The starting design is an 83-residue helical minibinder, modelled against a Streptomyces protein containing a phosphotyrosine protein phosphatase I domain. No experiment lies behind this account: structures and binding effects alike are computational predictions.

Target sequence: MTAFEVLFVCTGNRHRSPVAERLLAAALPEPDFHVRSAGTEARPAPLDAVTRAIIAELGAEAGDFTARRLRAGHVERADLVLGLERCHRDAAVRLPWCPRRCRR

Starting binder: QRAFDADPADVLRAAFSRYLGASLSSRERRLVEKFISNAPFPSEDPEERSRRVARAFGEEDSLRLFVRLVLTMPRLSERGLDD

The predicted pose of the binder on its target:
């Protein structure tokens, strides 16, 4: 059975969605779950020190992380998409993605 | 009985009601509802997605962590950490 994938979406994929990703990933372990994130205006970048410190304070592990721009493929792989704001949800819905069943 | 409506958001609401409803403040409930309403589930086999959501969040510990996550997000925004 394929893993259940959660995708968090915010603007920059620098603060809110990485914290959400790492916190939820601590409770939903692989191989049954994948927790990911992306940003509607993200550019590739590692987590800054402030975000790493917050993740550590919350008892989770930052690990390797690279911010990434939200793309249709990310939405297609996800089983649950969670926007931090309504505009993030709207951006995910507007991407030209195909539901998994439709892809063959 | 009604846990498997076609909408996975209703599965999440039912889980919160069942396990945490009385223990959440009005503010906490509003924040949780905001996150649930931001979870689009287009019509791709909603029954299967509902079953998978129920499996992922069918335990109180997972739901309590989700509440902690929901409560953390406004704190980040108040600090200007909202990218």

The binder's third helix and following loop run along the target's Leu80 to Glu85. Its fourth helix covers target Phe4, its fifth lies against the target helix spanning Arg16 to Ala27, and its tail meets target Arg14 and His15. Each trial alters the best binder so far, called the baseline; substituted residues are always the binder's.

The first trial combines Pro40 to Val with Asp82 to Asn. Pro40 rests on target Val81, Arg89 and Val93, and Asp82 contacts target Arg16. Against the baseline, the pair is predicted to give a far better binder. Val40 forms a backbone hydrogen bond with target Val81, while Asn82 keeps a backbone bond to Arg16. Valine supplies the amide hydrogen that proline lacks, a plausible reason, though neither substitution is tested alone. Both are carried forward.

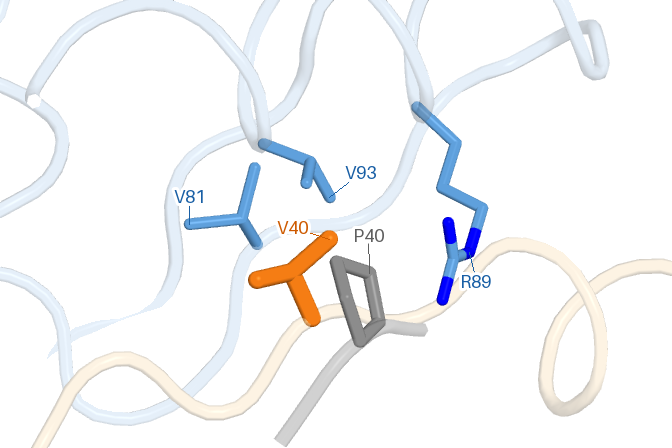
Pro40 to Val beside target Val81, Arg89 and Val93, with the old side chain gray, the new one orange and target residues blue. The close-ups each come from a single predicted structure, whose polar contacts are dashed; a bond that most other predictions lack is treated as absent in the text.

Next come Ala39 to Gly and Leu65 to Val. Ala39 only grazes the target around Val81; Leu65 lies on target Leu24, Ala27 and Leu28. The pair is likely a wash. Val65 gives up Leu28 but keeps the other two, apparently enough. The baseline stands.

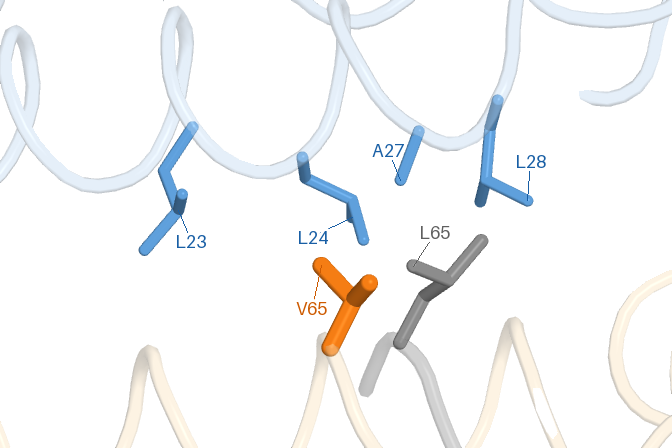
Leu65 to Val, with target Leu23, Leu24, Ala27 and Leu28.

Phe41 to Tyr is tried with Leu81 to Tyr. Phe41 touches target Leu80, and Leu81 touches target His15 and Val50. Swap in both and the binder ends up weaker in the prediction. The tyrosines keep these partners and Tyr81 adds target Ile54, which binder Arg79 loses. The hydroxyls may sit poorly against nonpolar surface.

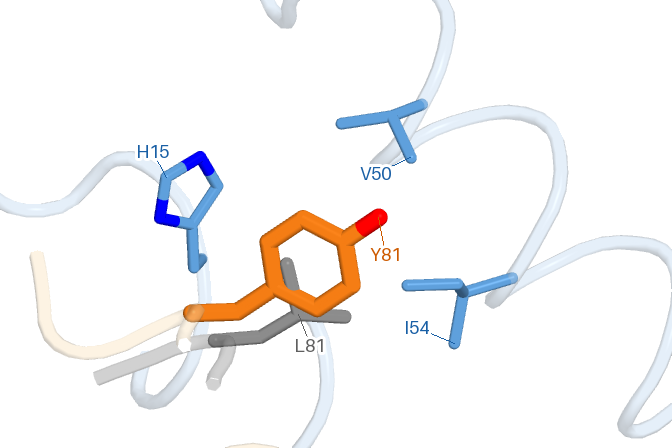
Leu81 to Tyr, with target His15, Val50 and Ile54.

Arg52 to Asn accompanies Leu76 to Asp. Arg52 hydrogen-bonds to target Thr2 and Ala3, leans on Phe4 and forms a salt bridge with Asp79; Leu76 covers target Arg16, Val19 and Ile54. Once these are introduced, predicted binding becomes far weaker. No reliable docked arrangement emerges. Removing a salt bridge or placing charge on a hydrophobic patch could each be responsible.

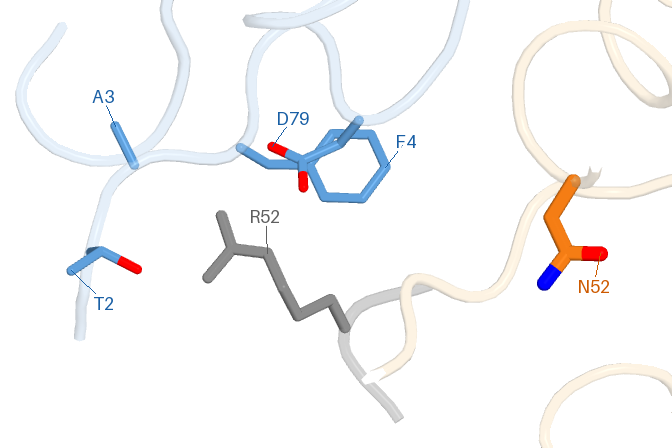
Arg52 to Asn, overlaid on the baseline pose, with target Thr2, Ala3, Phe4 and Asp79.

Another trial joins Val40 to Pro with Met73 to Ala. Val40 bonds to the backbone of target Val81, and Met73 spans target Arg16, Val19, Ala20 and Leu84. Were the binder to take on both, the expected result would be a large loss of binding. Again the complex cannot be placed with confidence. Proline cannot donate the backbone bond, and alanine probably leaves a hollow where methionine lay.

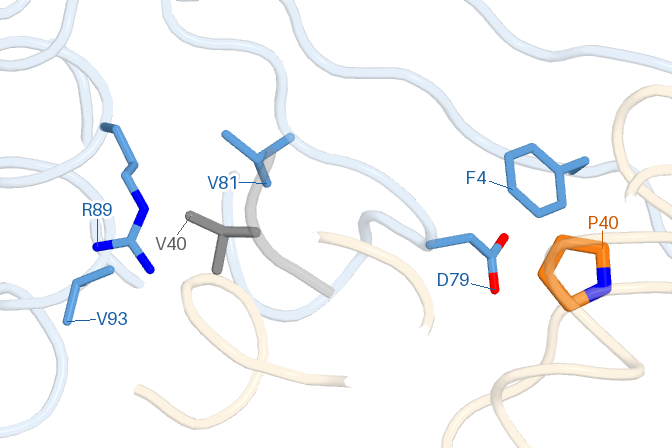
Val40 to Pro, overlaid on the baseline pose, with target Phe4, Asp79, Val81, Arg89 and Val93.

Val40 to Arg comes with Ala56 to Arg, replacing the partner of target Val81 and a small residue against target Phe4 and Phe33. The pair is predicted to leave a much poorer binder. Arg40 retains the backbone bond but approaches target Arg89, suggesting repulsion, while Arg56 brings bulk and charge to the two aromatic rings.

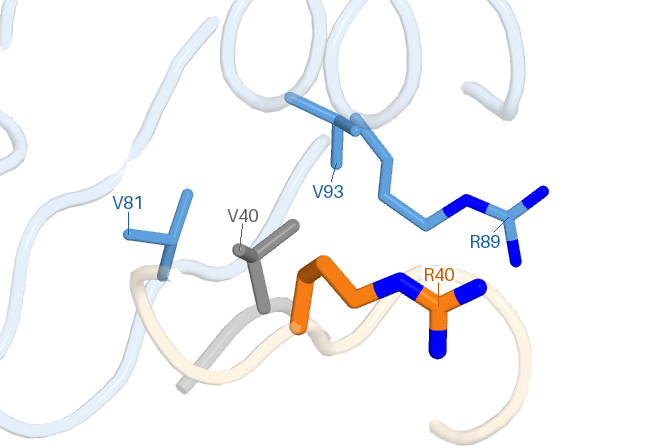
Val40 to Arg, with target Val81, Arg89 and Val93.

Asp83 to Leu replaces a residue that forms a salt bridge with target Arg14 and backbone bonds with His15 and Arg16. The substitution likely makes no difference. Leucine loses the bridge but preserves the backbone bonds, so the main chain seems to matter more than the charge. Asp83 stays.

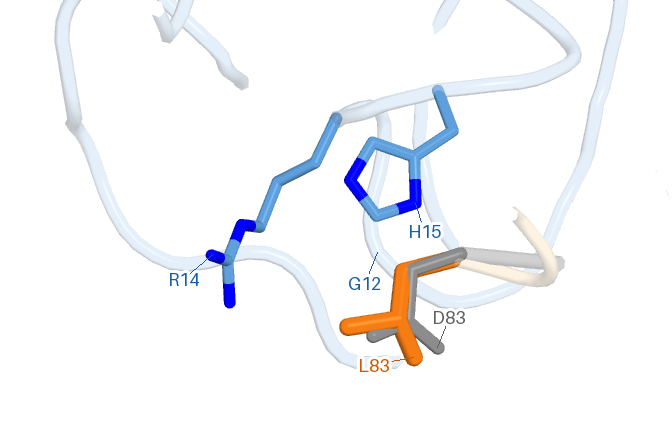
Asp83 to Leu, with target Gly12, Arg14 and His15.

Phe57 to Tyr adds a hydroxyl to a ring lying against target Phe4 and Leu80. With it, the binder ends up far weaker in the model. Tyr57 keeps Leu80 but loses Phe4. This nonpolar site probably has neither room nor a hydrogen-bonding partner for the hydroxyl.

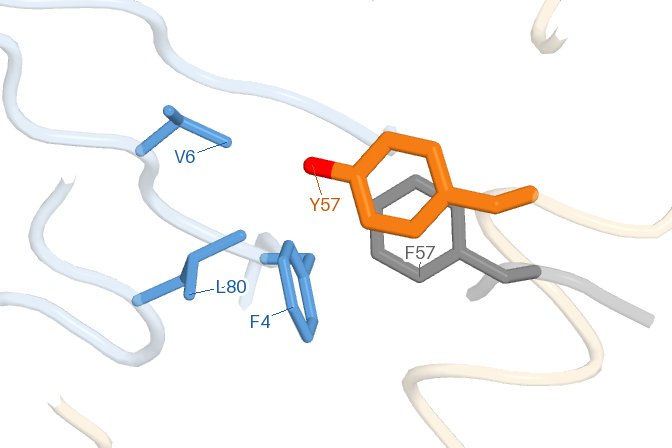
Phe57 to Tyr, with target Phe4, Val6 and Leu80.

Ser43 to Gly alters a loop residue with no lasting target contact. Once it is introduced, the binder is predicted to become tighter. Gly43 makes no steady contact either, although distant binder Asp83 gains a backbone bond with target Arg14. Local contacts do not explain the gain; glycine may let the loop bend more comfortably. It joins the baseline.

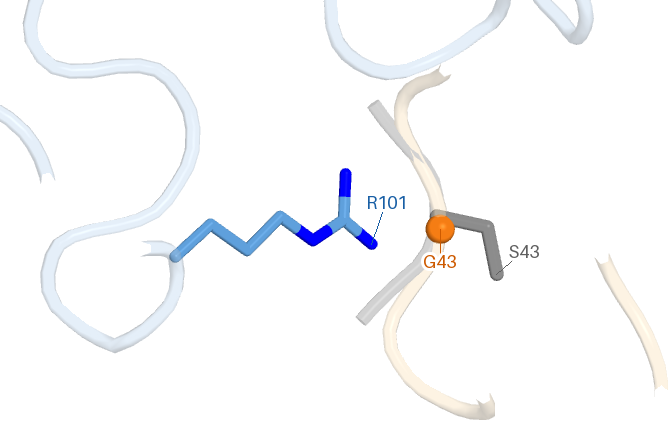
Ser43 to Gly, with target Arg101.

Phe41 to Ile is paired with Glu44 to Asp. Phe41 sits on target Leu80, while Glu44 brushes target Arg100 and Arg101. Adopting both would mean a predicted loss of binding. Ile41 scarcely reaches Leu80, Asp44 remains peripheral, and binder Ala56 and Leu65 shed contacts. The lost aromatic packing may contribute.

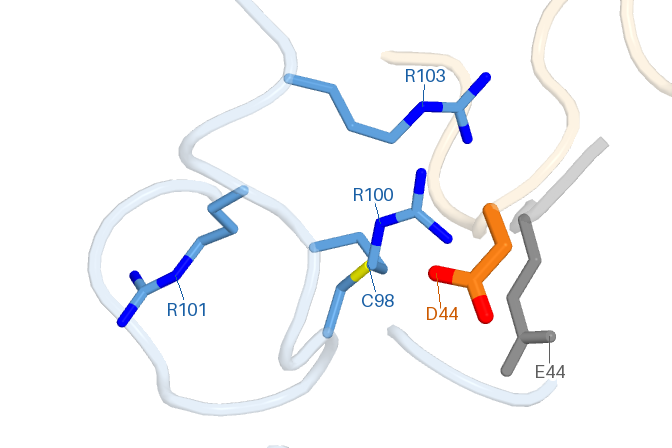
Glu44 to Asp, with target Cys98, Arg100, Arg101 and Arg103.

Leu76 to Asn and Ser77 to Lys follow. Leu76 covers target Arg16, Val19 and Ile54; Ser77 just skims Arg16. Against the baseline, the computed binder is far poorer. Asn76 hardly touches the patch, and Lys77 forms a salt bridge with target Glu85 but sits near positively charged Arg16. Lost packing and repulsion plausibly outweigh the bridge.

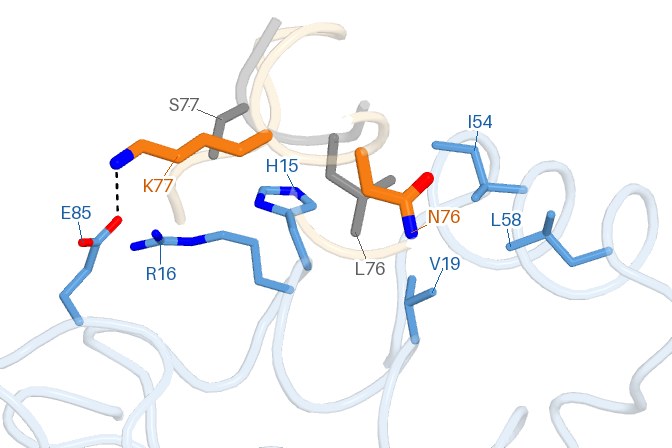
Leu76 to Asn and Ser77 to Lys, with target His15, Arg16, Val19, Ile54, Leu58 and Glu85.

Val53 to Tyr goes with Leu65 to Phe. Val53 contacts target Phe4, and Leu65 target Leu24, Ala27 and Leu28. Together they are likely a major setback. Tyr53 adds target Leu80 and a bond to the Asp79 backbone, but Phe65 retains only Ala27, and neighboring binder residues lose contacts. The rings may be too bulky for these sites.

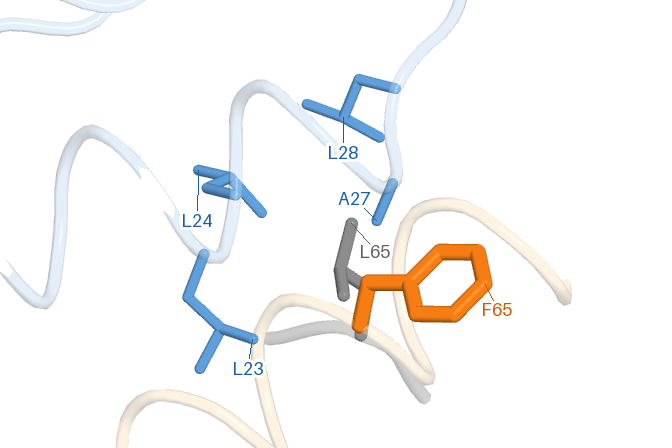
Leu65 to Phe, with target Leu23, Leu24, Ala27 and Leu28.

Leu76 to Ile and Leu81 to Asn replace the leucines on target Arg16, Val19 and Ile54 and on target His15 and Val50, respectively. Swap them in and modelled binding ends up weaker. Ile76 stays engaged, trading Arg16 for target Leu58 and a backbone bond to His15. Asn81 leaves both former partners, suggesting that this position needs a nonpolar side chain.

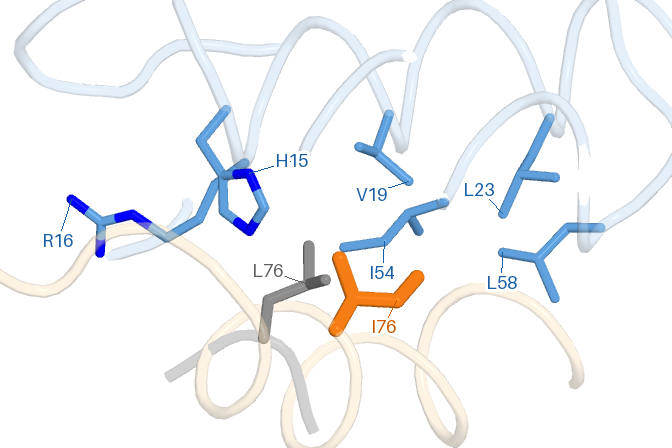
Leu76 to Ile, with target His15, Arg16, Val19, Leu23, Ile54 and Leu58.

Glu44 to Leu is tried alone, removing an acid loosely near target Arg100 and Arg101. Once it is made, the binder is expected to bind more weakly. Leu44 settles on target Phe4 and Asp79, while binder Val53 and Phe57 lose Phe4 and binder Arg52 loses its salt bridge. The new contact appears to displace better ones.

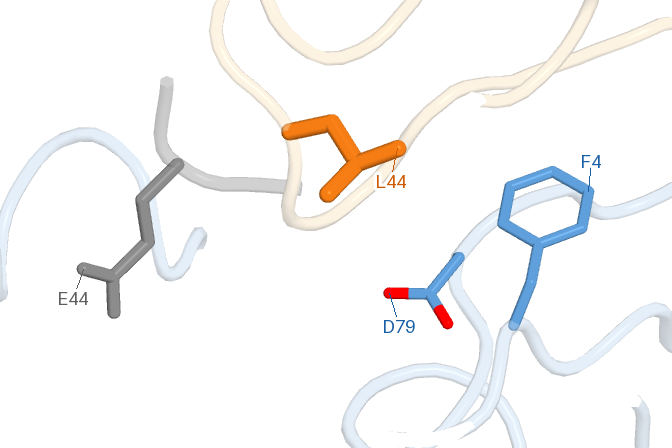
Glu44 to Leu, with the earlier binder overlaid on the new pose, beside target Phe4 and Asp79.

Ala56 to Val is combined with Leu65 to Phe. Ala56 faces target Phe4 and Phe33, and Leu65 target Leu24, Ala27 and Leu28. Were both adopted, predicted binding would fall. Val56 keeps its partners, whereas Phe65 again holds only Ala27. That recurrence casts suspicion on the ring without clearing the valine.

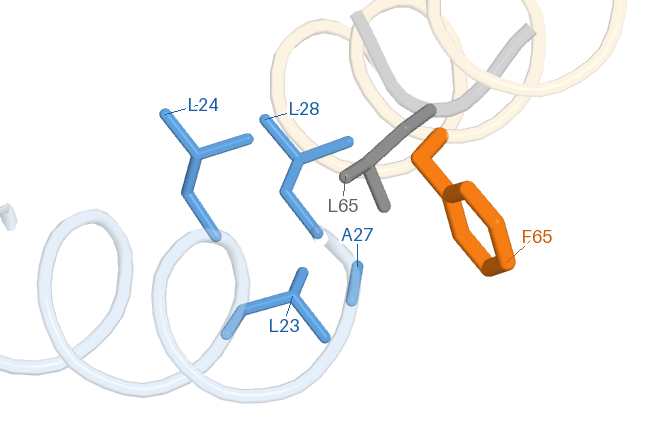
Leu65 to Phe, with target Leu23, Leu24, Ala27 and Leu28.

Pro42 to Gln comes with Met73 to Leu. Pro42 nestles among target Val75, Ala78, Val81 and Trp97; Met73 lies on target Val19, Ala20 and Leu84. The pair is predicted to make a poorer binder. Gln42 gains hydrogen bonds but abandons Val81 and Trp97, and Leu73 trades Val19 for target Arg16. Polar bonds may not repay the lost hydrophobic fit.

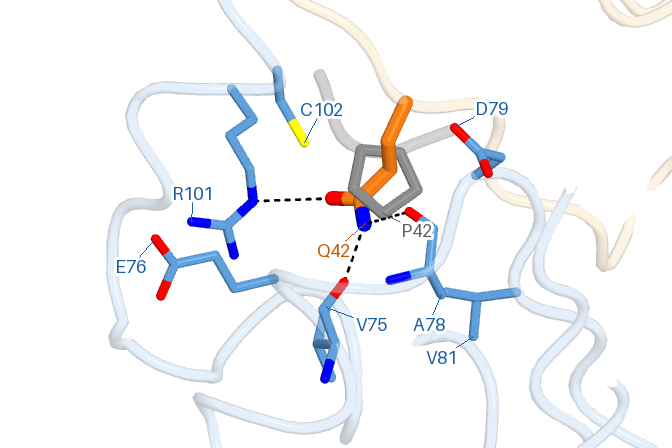
Pro42 to Gln, with target Val75, Ala78, Asp79, Val81 and Arg101.

Ser62 to Ile and Val70 to Ile alter two fifth-helix residues, neither in steady contact with the target. They are likely an improvement. Ile62 reaches target Leu28, Pro29 and Phe33, while Ile70 stays clear of the target. The extended hydrophobic contact is the readiest explanation, though Ile70 could help internally. Both enter the baseline.

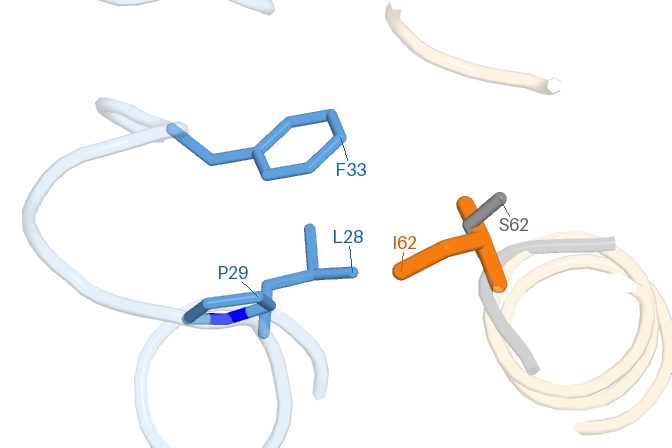
Ser62 to Ile, with target Leu28, Pro29 and Phe33.

Ala56 to Leu is paired with Met73 to Asn. Ala56 meets target Phe4 and Phe33, and Met73 target Arg16, Val19, Ala20 and Leu84. Swap in the pair and the binder ends up much weaker in the prediction. Leu56 keeps its partners, but binder Ile62 loses target Phe33, and Asn73 makes only glancing contact. Crowding and an unfilled nonpolar site may both contribute.

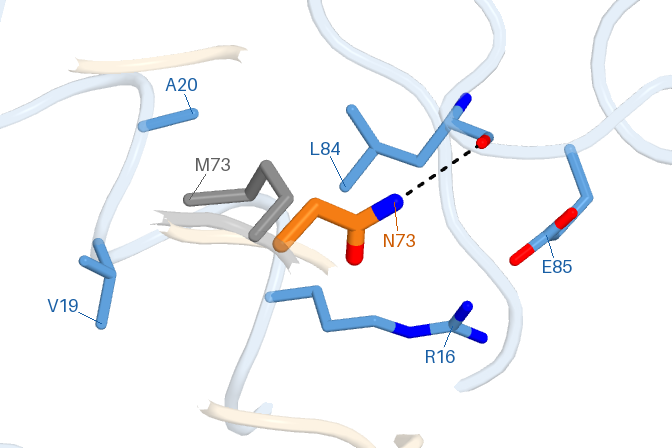
Met73 to Asn, with target Arg16, Val19, Ala20, Leu84 and Glu85.

The best design overall carries Pro40 to Val, Ser43 to Gly, Ser62 to Ile, Val70 to Ile and Asp82 to Asn. It is predicted to bind far better than the starting design, with a confidently modelled interface.

Final binder: QRAFDADPADVLRAAFSRYLGASLSSRERRLVEKFISNAVFPGEDPEERSRRVARAFGEEDILRLFVRLILTMPRLSERGLND

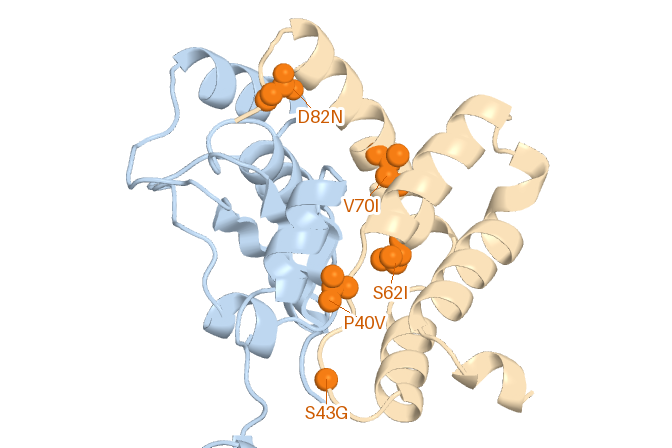
The final complex, with the target pale blue, the binder pale orange and side chains differing from the start as orange spheres.

For this target, the predictions favor closely fitted nonpolar side chains supported by backbone hydrogen bonds. In the binder's central loop, that means Val40 bonding to target Val81, Phe41 on target Leu80, Pro42 against target Trp97 and glycine at 43. Around target Phe4, they favor binder Phe57, small residues at 53 and 56, and Arg52 bridging to target Asp79. The binder's fifth helix wants isoleucine at 62, leucine or valine at 65, methionine at 73 and leucine at 76. Its tail does best with Leu81 and intact backbone bonds, while the charge at 83 seems dispensable.

The clearest things to avoid in the binder are tyrosine at 57 and leucine at 44, each tested alone. Paired substitutions also argue, less directly, against proline or positive charge at 40, bulk at 53, 56 or 65, and short polar side chains at 73, 76 or 81.